# Reading a nanobody interface on a response regulator

The target comes from a Desulfocurvibacter africanus response regulator with CheY-like receiver, AAA-type ATPase and DNA-binding domains: MPISVLVLDSEKVFQTSVARKLRLHDIRVLTRPGFEGLKPILESLRFDALLLDAALLRASLDPLRAVLAAHPAMAVILTASSEDAAVVRQTSALVAECLVKPIHPDTLLASVERHAGEKPECAD

The starting binder is a nanobody: QVQLVESGGGLVQPGGRLRLSCAASGFTFSGGWVQWYRQSPGTERELVAAIVLKIDLTDYGDSVKGRFTISRDNAKTTVYLEMNSLKPEDTATYYCSAGVRRTSYWGRGTQVTVSS

The predicted pose of the binder on its target:
């Protein structure tokens, strides 16, 4: 079953690598550098998971809280470097998983499949 | 039921141009997204271009940005890929894919060959 993932990360090389790996596994991926302009995207498309760079939350957790309030079924997978330990601690109750960079592509794929796998559908 | 049919591929010289079409039937373009992928033998499939239909948000793979343009015609339920300044590296089978809810639909592909 196809999964859709939104990747928010300002690092272009990481974004590209992640998107390529996920797409090879029949996962639809949209990448954005940050939260700017995200509301109309989330209103137009449904995503099963948000892959979120912790660096985007250094100034405030408010954008993450707003997204979760509006889209509670979307799983959040946080990606973090050692610099973001405070963000990781502050978000532990909000996210489904935190992955510490560098992240092997297979580990990332497994996390996406674990948290954004097909949910039960109503019978046709 | 959604069906996607690609057309417009062919043989072209370097520097040339082509327009690919992805005609959809069995569904209107009211939501979701359409993507163009390509794949050459022995390589991984890669994203070429995408359009989020409701808001006309477009995105492109790095290797084609500035040379290719994705667009659509809702009356014909067709998505286009305008390909300019073609290079031998663009040689591939090009596929369109539509994502609607949790379902993906794929066309059969159209071959583009760029050779002198």
């Amino acid at each position: 079953m196809p999964i859709s993932v939104l990747v928010l990360d300002s690092e272009k090389v990481f974004q590209t690598s992640v998107a390529r790996k996920l797409r090879l596994h029949d996962i639809r991926v949209l990448t954005r550098p940050g939260f700017e302009g995200l509301k109309p995207i989330l209103e137009s498309l449904r995503f099963d998971a948000l892959l979120l760079d912790a660096a985007l939350l250094r100034a405030s957790l408010d954008p993450l809280r707003a997204v979760l309030a509006a889209h509670p079924a979307m799983a959040v997978i946080l990606t973090a470097s050692s610099e973001d330990a405070a963000v990781v601690r502050q978000t532990s109750a909000l996210v489904a998983e935190c992955l510490v960079k560098p992240i092997h592509p297979d580990t990332l794929l497994a996390s996406v499949e674990r948290h954004a796998g097909e949910k039960p559908e109503c019978a046709d | 039921q959604v069906q996607l049919v690609e057309s417009g591929g062919g043989l072209v010289q370097p520097g040339g141009r082509l327009r690919l079409s992805c005609a959809a039937s069995g569904f209107t373009f009211s939501g979701g997204w359409v993507q163009w992928y390509r794949q050459s033998p022995g390589t991984e499939r890669e994203l070429v271009a995408a359009i989020v239909l409701k808001i006309d948000l477009t995105d492109y793979g790095d290797s084609v940005k500035g040379r290719f343009t994705i667009s659509r015609d809702n009356a014909k339920t067709t998505v286009y890929l305008e390909m300019n300044s073609l290079k031998p590296e663009d040689t591939a089978t090009y596929y369109c894919s539509a994502g609607v809810r949790r379902t993906s639909y794929w066309g059969r592909g159209t071959q583009v060959t760029v050779s002198s």

The site centres on a target strand carrying R28, V29 and L30. Around it lie helical I41 and S44, loop residues P2 and L45, and another helix bearing R20, R23 and L24.

All structures and binding effects here are computed, not measured, and may be mistaken. Numbering is sequential along each chain, without antibody conventions. Each candidate is built from and compared with the incumbent, the best design so far.

## CDR1 and CDR3 at the central strand

The first candidate carries W33T and S104L, which are predicted to make it bind far worse. In the starting design, CDR1's W33 lies across target R28, V29, L30 and L45, while CDR3's S104 touches P2 and hydrogen bonds to R28. Threonine covers much less surface, and leucine has no hydroxyl. No reliable binding arrangement emerges, so we keep the original.

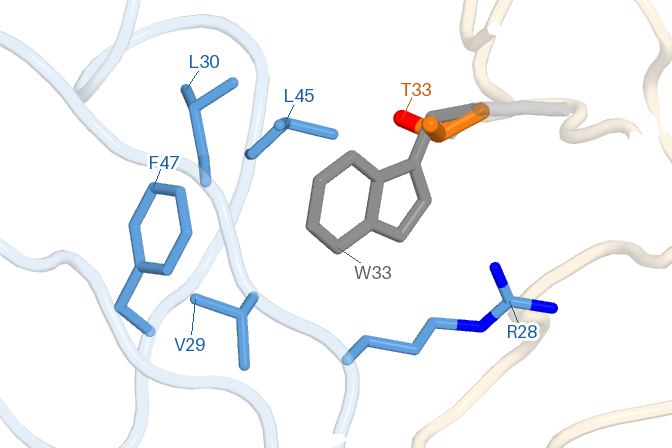
W33T overlaid on the earlier pose near target R28, V29, L30 and L45, with the old side chain gray, the new one orange and target residues blue. The close-ups each come from a single predicted structure, whose polar contacts are dashed; only those that persist from model to model count as bonds in the text.

The predicted effect of A98L with G99L is much stronger binding. Binder position 98 gives up its backbone hydrogen bond to target R28, but L99 nestles against P2 and against R28, which glycine only grazed. W33 also reaches target F47. Extra nonpolar contact plausibly outweighs the lost bond, and this becomes the incumbent.

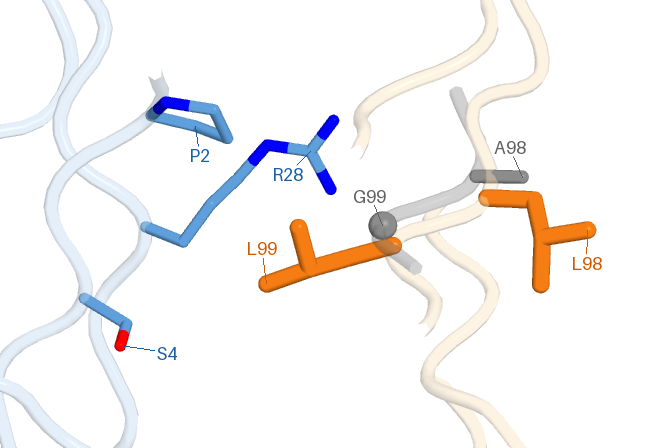
G99L and A98L beside target P2, S4 and R28.

With W33F and R102I, predicted affinity falls far below the incumbent's. Phenylalanine is aromatic but smaller than the tryptophan spanning the target's strand. Isoleucine replaces a CDR3 arginine that touches target M1 and R46, despite sharing R46's charge. Any relief from repulsion seems insufficient, and the candidate's placement is uncertain.

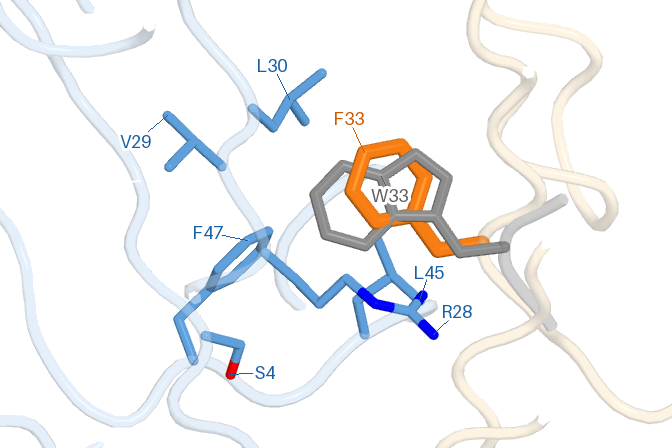
W33F among target R28, V29, L30, L45 and F47.

Given W33R and L99D, we would expect greatly diminished binding. Both put charges where the binder had nonpolar contact: at 33 against the target's strand, and at 99 against P2 and R28. Aspartate could in principle pair with R28, but no dependable pose supports that.

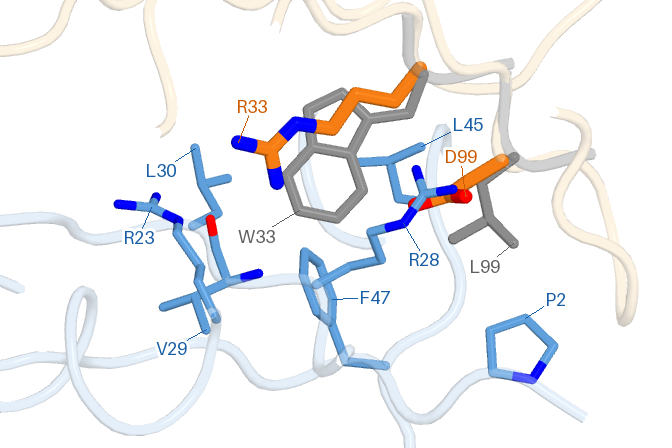
W33R and L99D overlaid on the earlier pose near target P2, R28, L30 and L45.

In a word, the prediction for R102K with S104N is "worse". K102 trades contact with target M1 and R46 for a salt bridge to D48. N104 preserves serine's contacts with P2 and R28, and W33 adds a backbone hydrogen bond to R28. These seemingly helpful changes leave the decline unexplained.

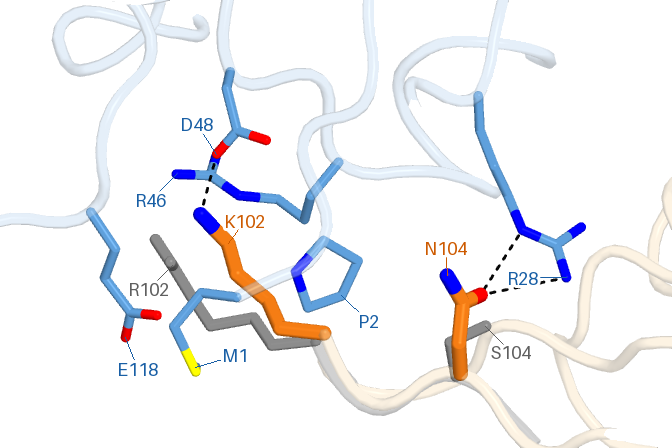
R102K and S104N near target M1, P2, R28, R46 and D48.

Carrying Q35Y and K54H, the modelled complex appears far less stable than the incumbent. CDR1's Q35 hydrogen bonds to target R28, and CDR2's K54 rests on S44. Rigid rings may fit poorly where these flexible chains sat, though the pose is too doubtful to tell.

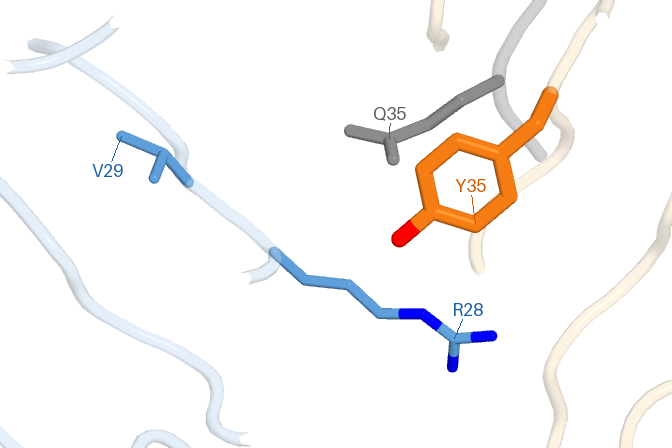
Q35Y beside target R28 and V29.

## CDR2 and CDR3 around target I41, L45 and R28

I55L and S97T are predicted to make the nanobody bind worse. L55 keeps isoleucine's contacts with target P40 and I41 and adds S44. In CDR3, T97 still hydrogen bonds to R28, but binder Q35 no longer does. Perhaps threonine's extra methyl disturbs that polar cluster.

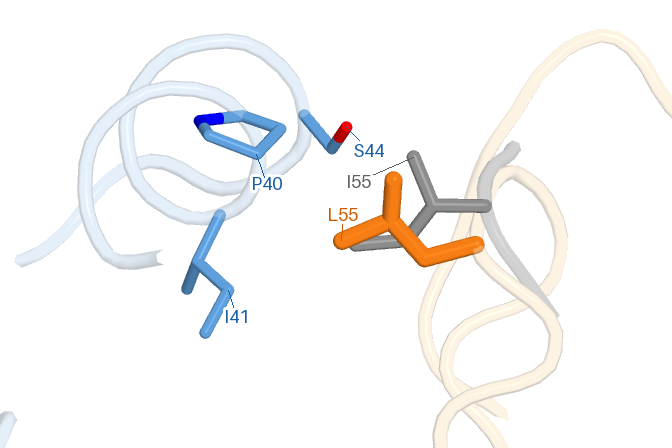
I55L next to target P40, I41 and S44.

V52I with L53M is expected to strengthen binding. Binder position 52 leans on target L45 before and after, and isoleucine's extra carbon may fill the space more snugly. Position 53 has no consistent target contact either way. Neither substitution is isolated, and both enter the incumbent.

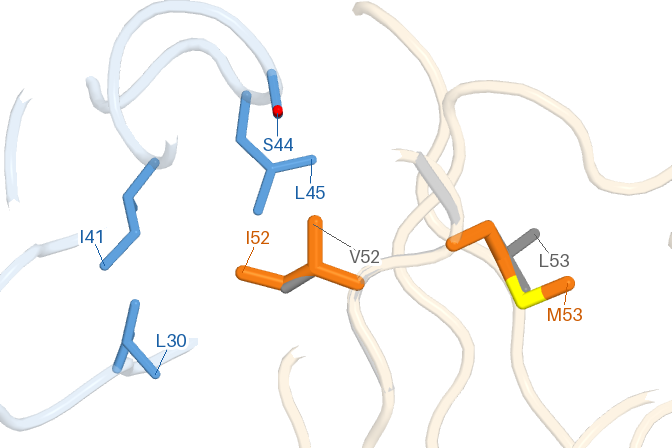
V52I and L53M near target L30, I41, S44 and L45.

For I52Y with L98A, expected affinity drops sharply. Y52 keeps target L45, adds L30 and hydrogen bonds to the V29 backbone, while A98 regains the backbone bond to R28. However, binder W33 loses L30 and picks up S4, suggesting that tyrosine may crowd it aside.

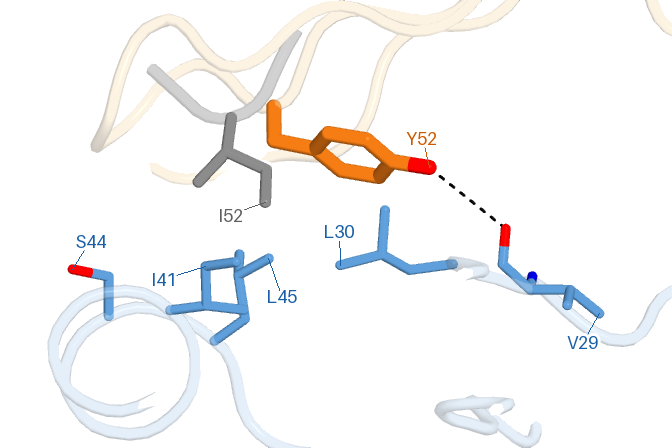
I52Y among target V29, L30, I41 and L45.

Given L99K and S104W, binding is expected to diminish. K99 leaves target P2 and R28 for S4 and a hydrogen bond to the R46 backbone. W104 covers M1, P2 and R28, bonding to P2's backbone instead of R28.

Binder G31 and Y37 gain contacts, but Q35, I52 and K54 lose theirs, and binder R45 approaches the similarly charged target R28. The bulkier CDR3 seems to shift the whole interface.

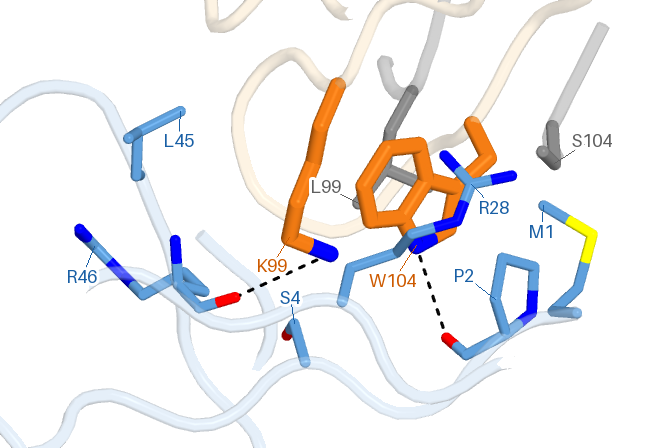
S104W and L99K near target M1, P2, S4, R28 and R46.

I'd sum up the forecast for I52V with L98A as "much worse". V52 still meets target L45, and position 98 only brushes R28 either way, so contacts explain little. Both candidates with L98A fare badly, hinting that leucine supports CDR3's shape, although both also change position 52.

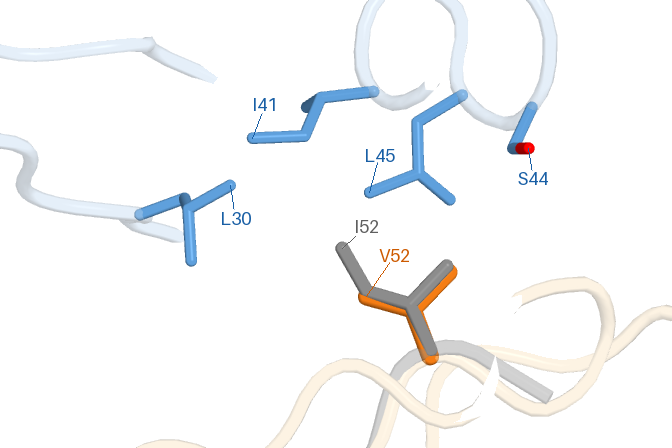
I52V near target L30, I41, S44 and L45.

## The hydrophobic patch and its margins

With W33H and I52M, the computed complex looks far less stable. These binder positions both contact target L45. Histidine is smaller and more polar than tryptophan, and methionine is floppier than isoleucine, so the shared patch may loosen. No convincing pose results.

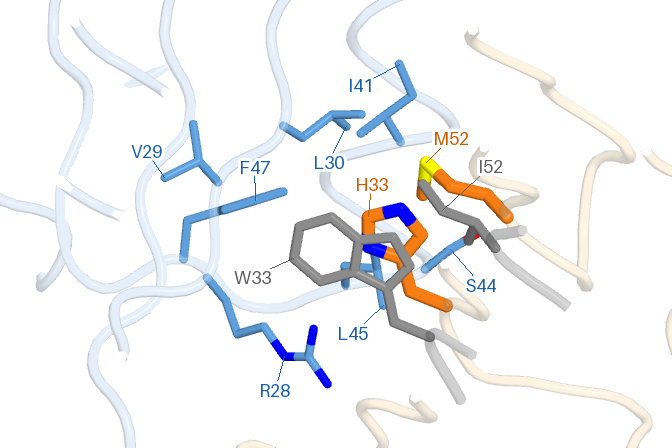
W33H and I52M near target R28, L30, L45 and F47.

L57Q and R102F should, by prediction, make the nanobody bind far worse. Glutamine puts a polar amide where binder L57 meets the greasy target I41. Phenylalanine removes the charge from position 102, beside M1 and R46. With the placement unresolved, either could be responsible.

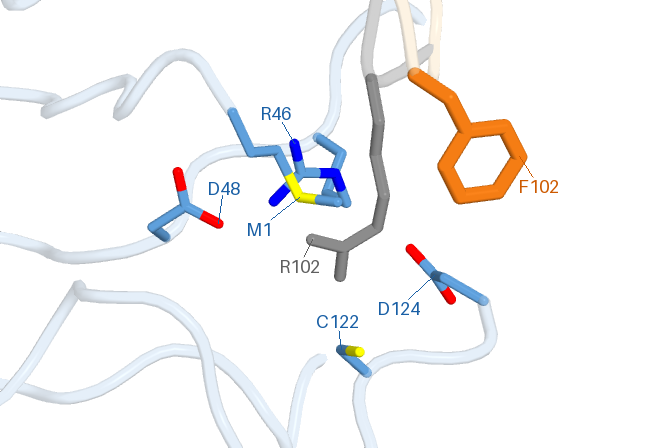
R102F overlaid on the earlier pose near target M1, R46 and D48.

The predicted result of G32L with L57G is much weaker binding. Glycine at 57 strips away the side chain touching target I41. Leucine at 32 adds bulk beside binder W33, where glycine has no regular target contact, and might distort CDR1. The candidate finds no trustworthy fit.

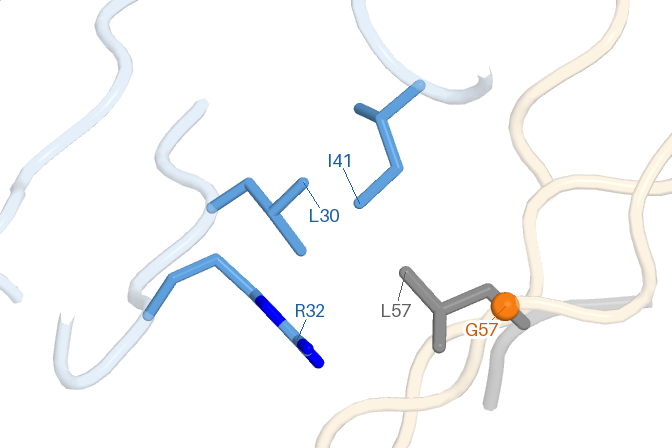
L57G near target L30, R32 and I41.

With D59T and R101G, predicted affinity improves on the incumbent's. In CDR2, D59 skims target L30 and T31, while threonine skims only L30. CDR3's position 101 has no lasting target contact in either form. Removing a charge beside L30 might help, but the contacts offer no clear answer. Both substitutions carry forward.

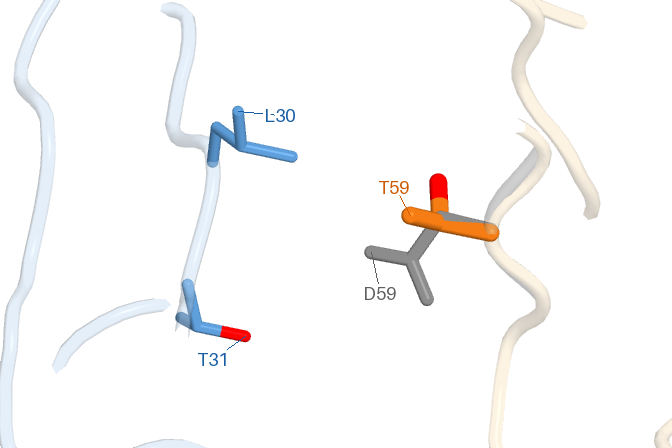
D59T beside target L30 and T31.

Given W33A and I52Y, expected binding is greatly reduced. Alanine removes the ring covering the target's strand, L45 and F47. The larger tyrosine, at a position facing L45, apparently cannot compensate, and the pose is unreliable.

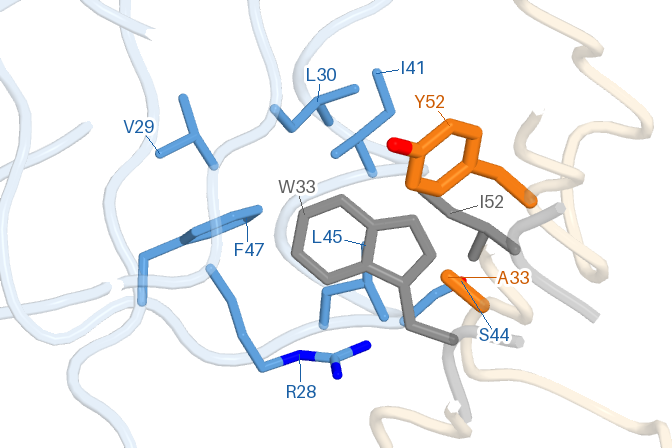
W33A and I52Y near target R28, V29, L30 and L45.

The short prediction for W33S with L98D is "far worse". Serine cannot reproduce tryptophan's broad coverage of the target's strand, and aspartate puts a charge in place of the leucine that glances off R28. Again, no credible arrangement emerges.

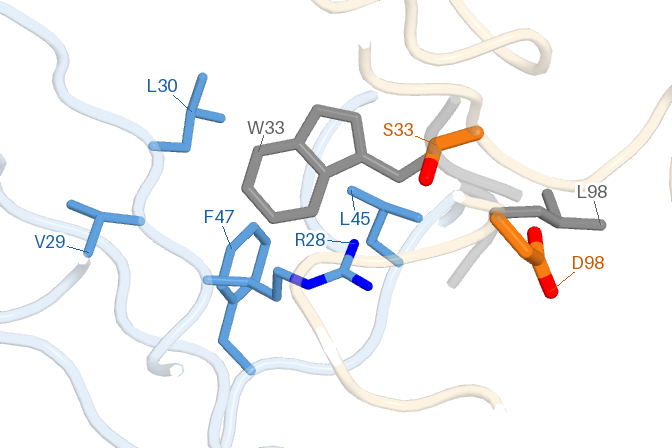
W33S and L98D overlaid on the earlier pose near target R28, L30, L45 and F47.

Carrying G32S and T59A, the modelled complex appears much less stable. Binder position 32 hardly touches target L45 either way, and position 59 loses its faint contact with L30. These small differences do not explain the drop, though CDR1 may need glycine's backbone freedom.

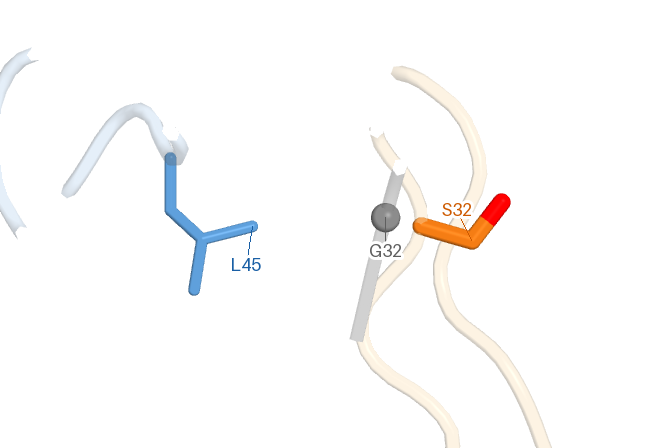
G32S beside target L45.

## The whole interface

The best design combines V52I, L53M, D59T, A98L, G99L and R101G. It is predicted to bind far better than the start, with a confidently modelled interface: QVQLVESGGGLVQPGGRLRLSCAASGFTFSGGWVQWYRQSPGTERELVAAIIMKIDLTTYGDSVKGRFTISRDNAKTTVYLEMNSLKPEDTATYYCSLLVGRTSYWGRGTQVTVSS

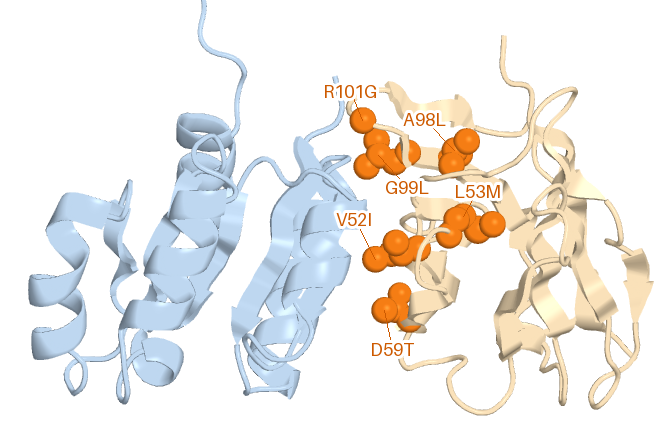
The final complex, with the target pale blue, the binder pale orange and side chains that differ from the start as orange spheres.

The predictions favor a large aromatic at binder position 33, covering target R28, V29, L30, L45 and F47. Every candidate replacing that tryptophan fares far worse, though each carries a second substitution. Around it they favor branched hydrophobic side chains: I52 on target L45, I55 and L57 on I41, and L99 on P2 and R28.

Target R28 also takes hydrogen bonds from the binder's polar Q35 and S97, with small S104 nearby on P2. At the edges, binder E44, R45, D62 and R102 form modelled salt bridges with target R20, D26, K12 and D48, respectively. Binder G32, T59 and L98 seem worth keeping despite little direct contact.

The predictions disfavor shrinking the hydrophobic centre, adding charge to it, or putting bulky rings at binder positions 35, 52 and 104. A new hydrogen bond or salt bridge is no guarantee of better predicted binding, particularly when established contacts are lost along the way.